# Fitting a nanobody to a bacterial Aha1-like domain

A surface that mixes aromatic rings with charged and polar groups poses a problem for any binder: it must cover the hydrophobic parts without burying polar atoms that have no partner. The site considered here is such a surface. It belongs to a bacterial Activator of Hsp90 ATPase homologue 1/2-like C-terminal domain-containing protein, and the binder is a nanobody (VHH).

Target sequence: MKISVEATILAPIEKVWRAYTTAEDIKQWNAASDDWHTTTAKVDLRVGGSFSSRMEAKNGSMGFDFAGTYTKIVENQLIEYSLGDRNVEVEFSKASEDSVTVRVTFDAESHYPIEQQQQGWQSILNNFKTFVETQ

Starting nanobody: ELQLVESGGGLVQAGGSLTVSCAASGFIFSDYVMGWSRQAPGKERELVAGIDTDGIGNYADTVKGRFTISRDNAKNTLYLQMNSLKPEDTAMYYCARIDPTVKLSSDNFYWGQGTQVTVSG

The two are predicted to dock like this:
Amino acid sequence: MKISVEATILAPIEKVWRAYTTAEDIKQWNAASDDWHTTTAKVDLRVGGSFSSRMEAKNGSMGFDFAGTYTKIVENQLIEYSLGDRNVEVEFSKASEDSVTVRVTFDAESHYPIEQQQQGWQSILNNFKTFVETQ
Amino acid sequence: ELQLVESGGGLVQAGGSLTVSCAASGFIFSDYVMGWSRQAPGKERELVAGIDTDGIGNYADTVKGRFTISRDNAKNTLYLQMNSLKPEDTAMYYCARIDPTVKLSSDNFYWGQGTQVTVSG
Repeated sequence: MKISVEATILAPIEKVWRAYTTAEDIKQWNAASDDWHTTTAKVDLRVGGSFSSRMEAKNGSMGFDFAGTYTKIVENQLIEYSLGDRNVEVEFSKASEDSVTVRVTFDAESHYPIEQQQQGWQSILNNFKTFVETQ
Repeated sequence: ELQLVESGGGLVQAGGSLTVSCAASGFIFSDYVMGWSRQAPGKERELVAGIDTDGIGNYADTVKGRFTISRDNAKNTLYLQMNSLKPEDTAMYYCARIDPTVKLSSDNFYWGQGTQVTVSG
């Protein structure tokens, strides 16, 4: 089963792409809620390259790595990556010279409610939108 | 079906100790990061301890040194040993399952119905 989330970001495509793919920017937006933060990030942006983000609860109670492998990259248009046996697709659609619709489509994890998974991915995408639009 | 059932709560005097437990079923317990959250009346839910698949525990600053999280993968059971309990530890305590490949907030973790811990005095 696949879930999609999207946001329209008021920025040029090159700015949106850079913010999505640069490790220092990923650290700023890649958390679903205020009680979590990303403390390190690594990006090897090539097919077969890996990425990782260390996600930690701000109160110290937990930490884990969000990590995967890029499987397809078309600059300014498309990123595909895998999370174990699940796949993620990120589409960048230029809506105008100063706006981009980003759509993230991913394979659902089988045990969590669909709505919770959608809310988590949407919250991160919303954080991304805010980050890009305030840079 | 995925189920998390907490037990072992009760009334304890300040300075006392209590262990709560969580029976897990419907998934391969040893494959998941697990945690304990708590919610006091009128407060937001707080993740207080987490334990990874290798058994390494992490703690919120408010409970570090007093609480110990552990797991028994053979019994599909998660534990929280709470020592030196304070009145501010009074809360409903919830067991949570975390999948690091799913982008969830702490509010969206899957958890059980909870077990009440009340610290008096």

All structures here are computed, and the effect of each substitution is inferred from how a model rates the predicted interface, with nothing measured. Residues are numbered sequentially along each chain, without an antibody numbering scheme.

At the start, the nanobody's CDR3 loop supplies most of the contacts, reaching target aromatics W36, F64, Y112 and W121. CDR2 and nearby framework residues meet the target loop from N59 to M62. Each round makes a substitution in the baseline, the best design so far, and is judged against it.

## The polar contacts of CDR3 and CDR2

Round 1 makes S106I in CDR3, which is predicted to weaken binding. The serine hydrogen-bonds to target W36, whereas the isoleucine variant cannot be placed reliably on the target. Isoleucine is bulkier and lacks a hydroxyl, so a plausible reading is that this spot suits a small hydrogen-bonding group. S106 stays.

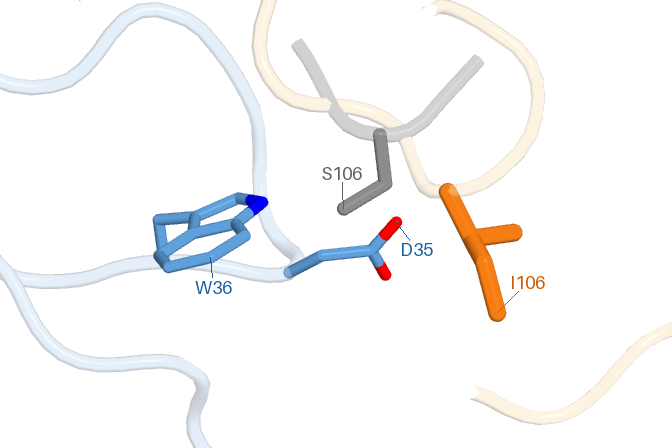
S106I beside target D35 and W36, with the old side chain in gray, the new one in orange and target residues in blue. Throughout, dashed lines are the polar contacts of just the one model drawn; the description keeps to bonds found in a majority of the models.

In round 2, G50D in CDR2 leaves predicted binding about the same. The glycine makes a backbone-to-backbone hydrogen bond with target S61. With aspartate the pose shifts, and the new side chain forms a salt bridge with target R54 and rests against G63. Hydrogen bonds from the framework rearrange, and binder V33 loses target M62. The gains and losses appear to cancel, and the baseline keeps glycine.

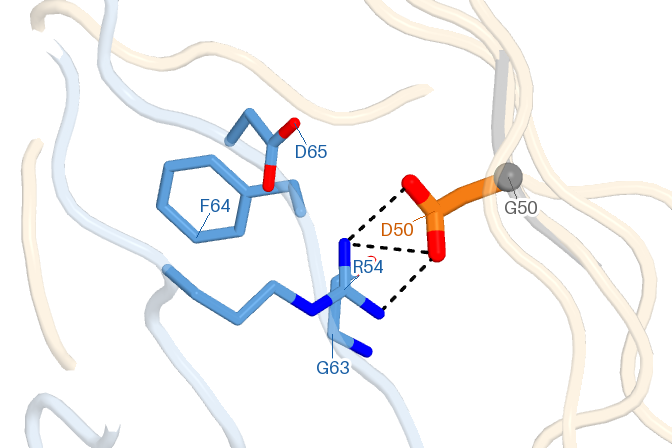
G50D near target R54, G63, F64 and D65, with the old binder laid onto the new pose.

Round 3 tries G50R, and this is expected to hurt badly. In place of glycine's backbone pairing with target S61, there is no trustworthy arrangement to inspect. Since aspartate is tolerated, the position can accept a side chain. Arginine's length, or its positive charge near target R54, may be the difficulty, and it is dropped.

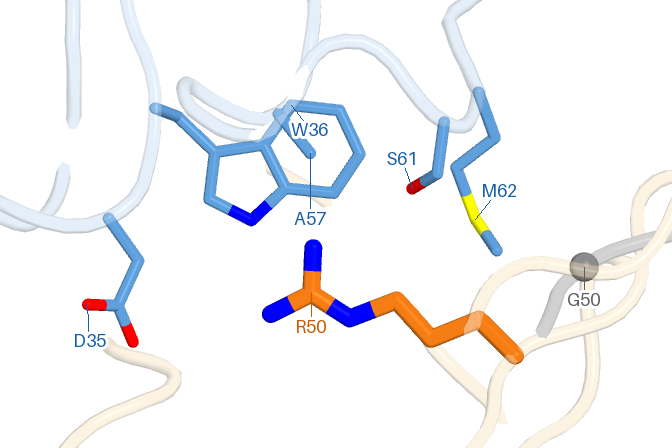
G50R with target D35, W36, A57, S61 and M62.

## The middle of CDR3 and the target's aromatic surface

Round 4 introduces K103P in CDR3 and is predicted to strengthen binding. The lysine lies against target F66, W121 and I124, a hydrophobic group that offers its charge no salt bridge. Proline gives up F66 but keeps W121 and I124 and adds G120, all on a target helix. Its compact ring may suit this surface while also restraining the loop's backbone. K103P enters the baseline.

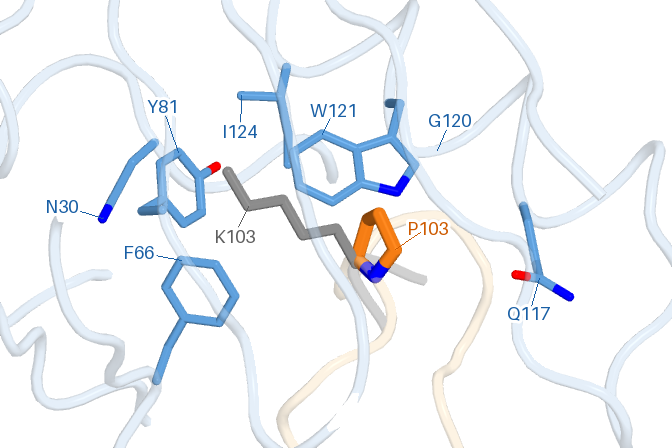
K103P among target residues including F66, G120, W121 and I124.

P103V, in round 5, makes no appreciable difference to predicted binding. Valine covers target G120, W121 and I124 as proline does and also reaches F66, while binder R97 gains a hydrogen bond to target Y112. Another small nonpolar residue can apparently do the same job, but the added contacts bring no clear advantage, so proline remains.

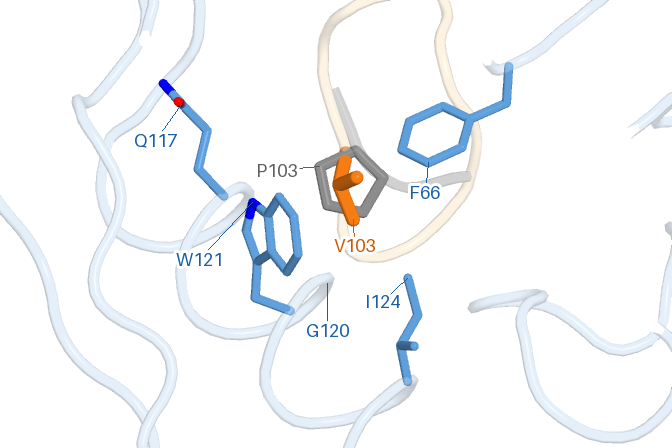
P103V with target F66, Q117, G120, W121 and I124.

Round 6 tests P103R, which is also expected to be neutral. Arginine lies along target F66, W121 and I124 and hydrogen-bonds to N30, and binder S105 gains contacts with target Q116 and Q119. The position can therefore hold a long, charged residue. Perhaps arginine matches proline because its tip finds a polar partner, which the original lysine lacks. The baseline is unchanged.

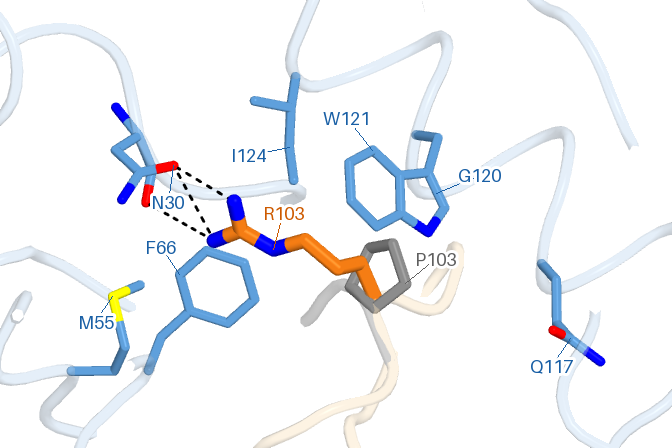
P103R among target residues including N30, F66, W121 and I124.

Round 7 shortens the neighbouring side chain with L104V, and predicted binding holds steady. In the model of this baseline, binder L104 touches target W36, M55 and F64, although in the starting design it faces Y112 and Q116. Valine retains W36 and F64 and loses M55, while binder D99 gains a backbone hydrogen bond to target Y112. The exchange seems even, and leucine is kept.

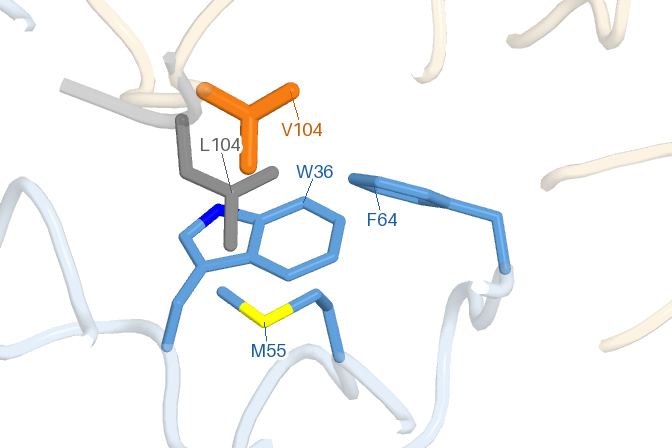
L104V beside target W36, M55 and F64.

In round 8, P100W is predicted to weaken binding sharply. This CDR3 proline sits against target F64 on a strand. Tryptophan keeps that contact and extends to L83 and G84, but binder D99 no longer rests on target Y112. The large ring, or the loss of proline's backbone restraint, may disturb the loop by more than the extra contact repays. P100 stays.

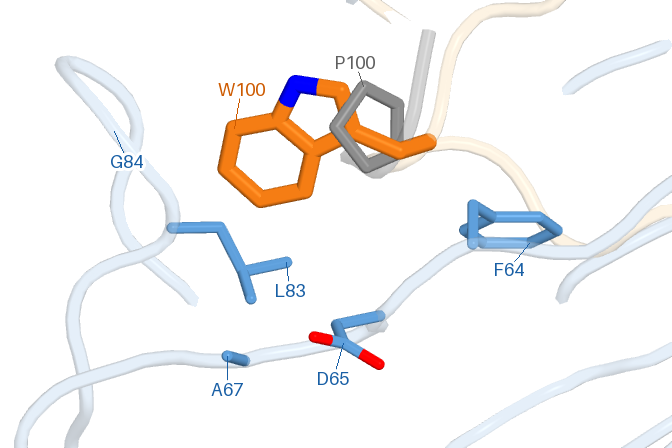
P100W with target F64, D65, A67, L83 and G84.

Round 9 makes P103W, a change expected to hurt. Tryptophan still meets target W121 and I124 but exchanges G120 for M55, and binder T101 gains a backbone hydrogen bond to W121. Given that valine and the flexible arginine are tolerated, a broad, rigid ring is probably harder to fit against the helix. Proline is retained.

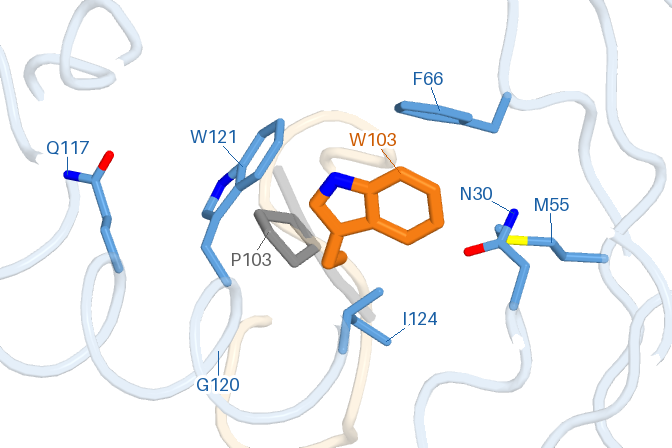
P103W among target residues including M55, G120, W121 and I124.

With D99G in round 10, predicted binding falls steeply. This CDR3 aspartate leans on target Y112 but also lies near the negative charge of target E109, so removing it might seem attractive. Yet the glycine variant yields no dependable model of the complex. Lost packing and a more flexible backbone may outweigh any relief from repulsion, and D99 is kept.

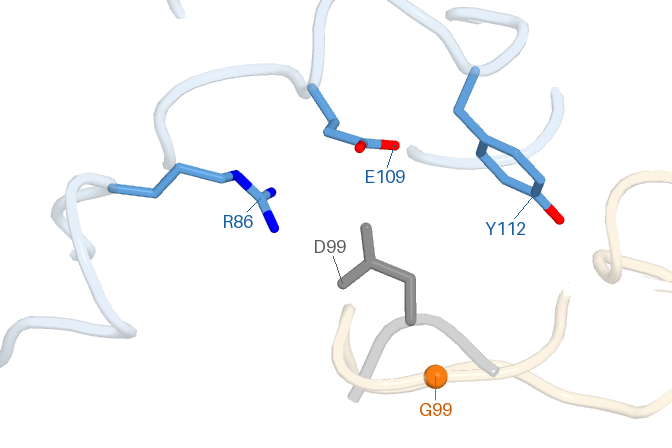
D99G beside target R86, E109 and Y112.

## The far side of CDR3 and the edge of CDR2

Round 11 makes N108D in CDR3, which is expected to help. In the baseline, the asparagine has a backbone hydrogen bond to target Y112. The aspartate instead rests against Q116 on the target helix, and binder L104 gains contact with Q117. The new charge forms no salt bridge, so the contacts do not fully explain the gain, though the loop may sit better along the helix. The baseline now carries K103P/N108D.

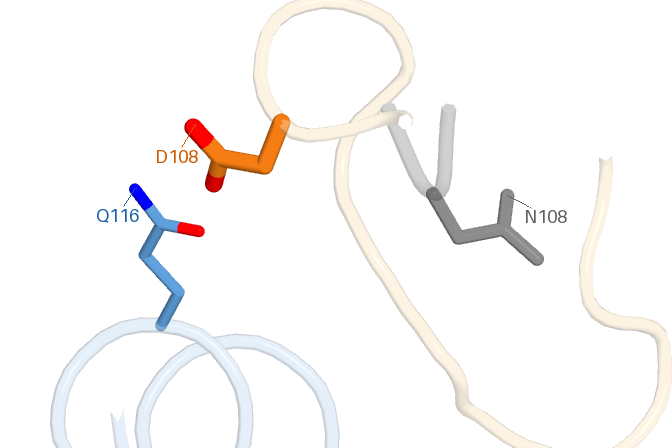
N108D beside target Q116, with the old binder laid onto the new pose.

S106D, in round 12, is predicted to weaken binding. The serine now hydrogen-bonds to both target D35 and W36. Aspartate loses those bonds and places a negative charge next to D35, a cost apparently not covered by gains elsewhere, including a salt bridge from binder R97 to target E109. Together with the isoleucine result, this suggests a need for a small, neutral hydrogen-bond donor. Serine stays.

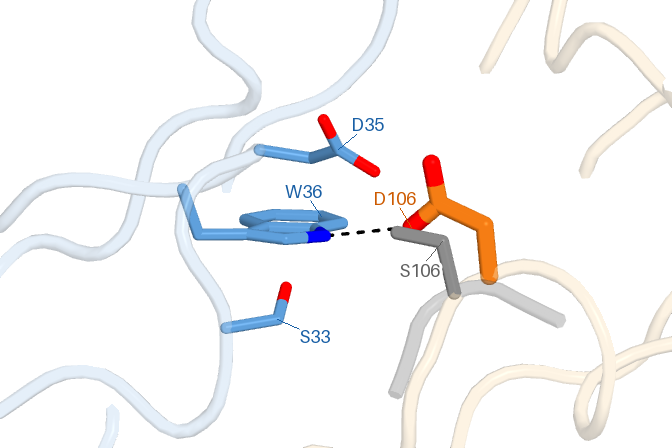
S106D with target S33, D35 and W36.

Round 13 turns to CDR2 with Y59H, which has little effect on predicted binding. The tyrosine's backbone pairs with that of target G60, whereas histidine only grazes N59, G60 and S61. Nearby, binder A60 replaces N58 against target S61, and binder D61 gains a backbone bond with target N59. This edge seems able to trade one set of contacts for another. The baseline keeps tyrosine.

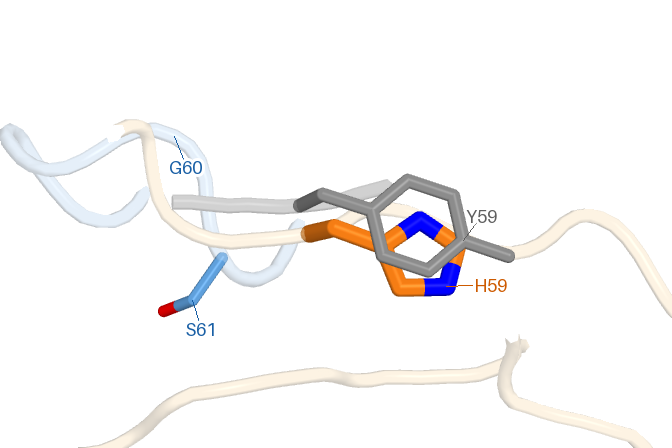
Y59H beside target G60 and S61.

## CDR3 along the target helix and its preceding loop

Round 14 repeats L104V on the current baseline, and here it is expected to hurt. Leucine now spans target Y112, Q116 and Q117, and the shorter valine fails to reach Q117. In round 7 the same substitution is neutral, but there the leucine is modelled against different partners. Its extra reach seems to matter in the present arrangement, a reminder that a result on one background need not transfer to another. L104 remains.

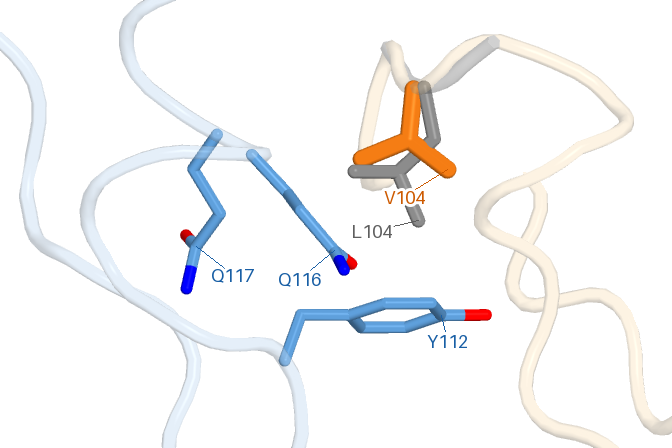
L104V with target Y112, Q116 and Q117.

Round 15 brings Y110W at the end of CDR3 and is predicted to strengthen binding. Tyrosine contacts target Y112, while tryptophan covers both Y112 and H111. The wider ring probably suits this pair of aromatic loop residues, enough to outweigh the loss of the backbone bond between binder Y59 and target G60. Y110W joins the baseline.

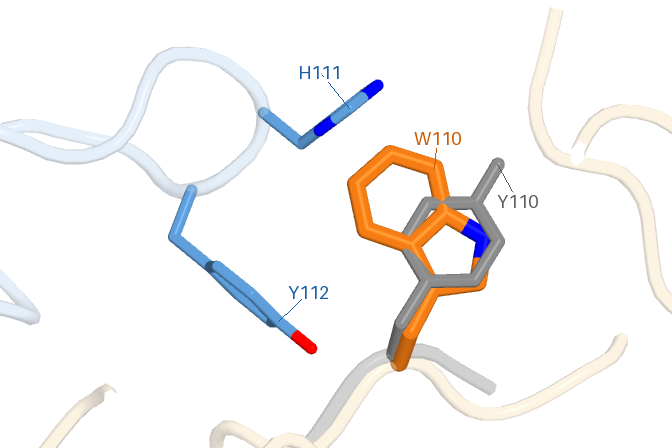
Y110W beside target H111 and Y112.

In round 16, P103G is expected to hurt severely. Proline rests on target W121 and I124, but glycine keeps no consistent contact. Along the loop, binder L104 loses target Y112 and Q116, and S106 loses its bond to target D35, although binder V33 and L47 gain contacts elsewhere. A side chain at position 103 seems to help hold this whole stretch in place, so proline stays.

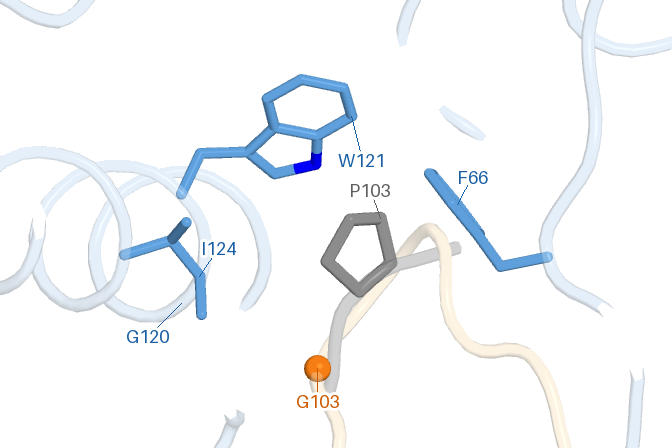
P103G with target F66, G120, W121 and I124.

## The whole interface

The highest-ranked design carries K103P/N108D/Y110W and is predicted to bind far more strongly than the start. Its interface is modelled with confidence, though real binding is untested.

Final nanobody: ELQLVESGGGLVQAGGSLTVSCAASGFIFSDYVMGWSRQAPGKERELVAGIDTDGIGNYADTVKGRFTISRDNAKNTLYLQMNSLKPEDTAMYYCARIDPTVPLSSDDFWWGQGTQVTVSG

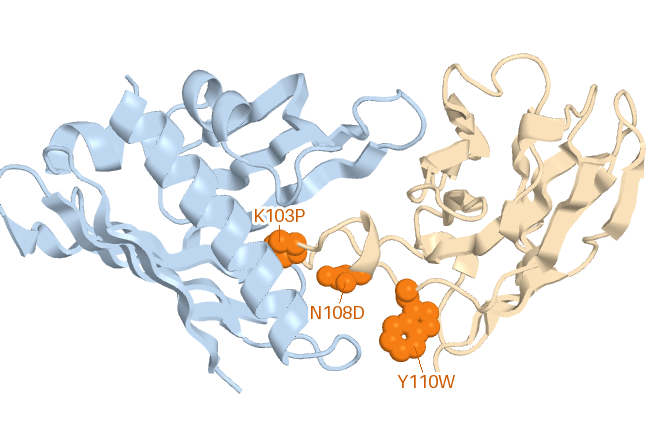
The final complex, with the target in pale blue, the binder in pale orange and side chains that differ from the start as orange spheres.

The predictions favor a binder whose CDR3 lies closely over the target's aromatic residues and helix. At binder position 103, a compact nonpolar residue such as proline or valine suits target W121 and I124, and arginine is tolerated, whereas lysine, tryptophan and especially glycine fare worse. Leucine is preferred at 104 for its apparent reach to target Q117, aspartate at 108 beside Q116, and tryptophan at 110 across H111 and Y112.

They also favor keeping binder D99 against target Y112, P100 against F64, and the small hydroxyl of S106 beside D35 and W36. Binder I98, T101, V102 and F109 contribute contacts too, but their alternatives are untested. CDR2 accepts aspartate at 50 or histidine at 59 without predicted benefit. The changes to avoid are glycine at 99 or 103, tryptophan at 100 or 103, a bulky hydrophobic or acidic residue at 106, and arginine at 50.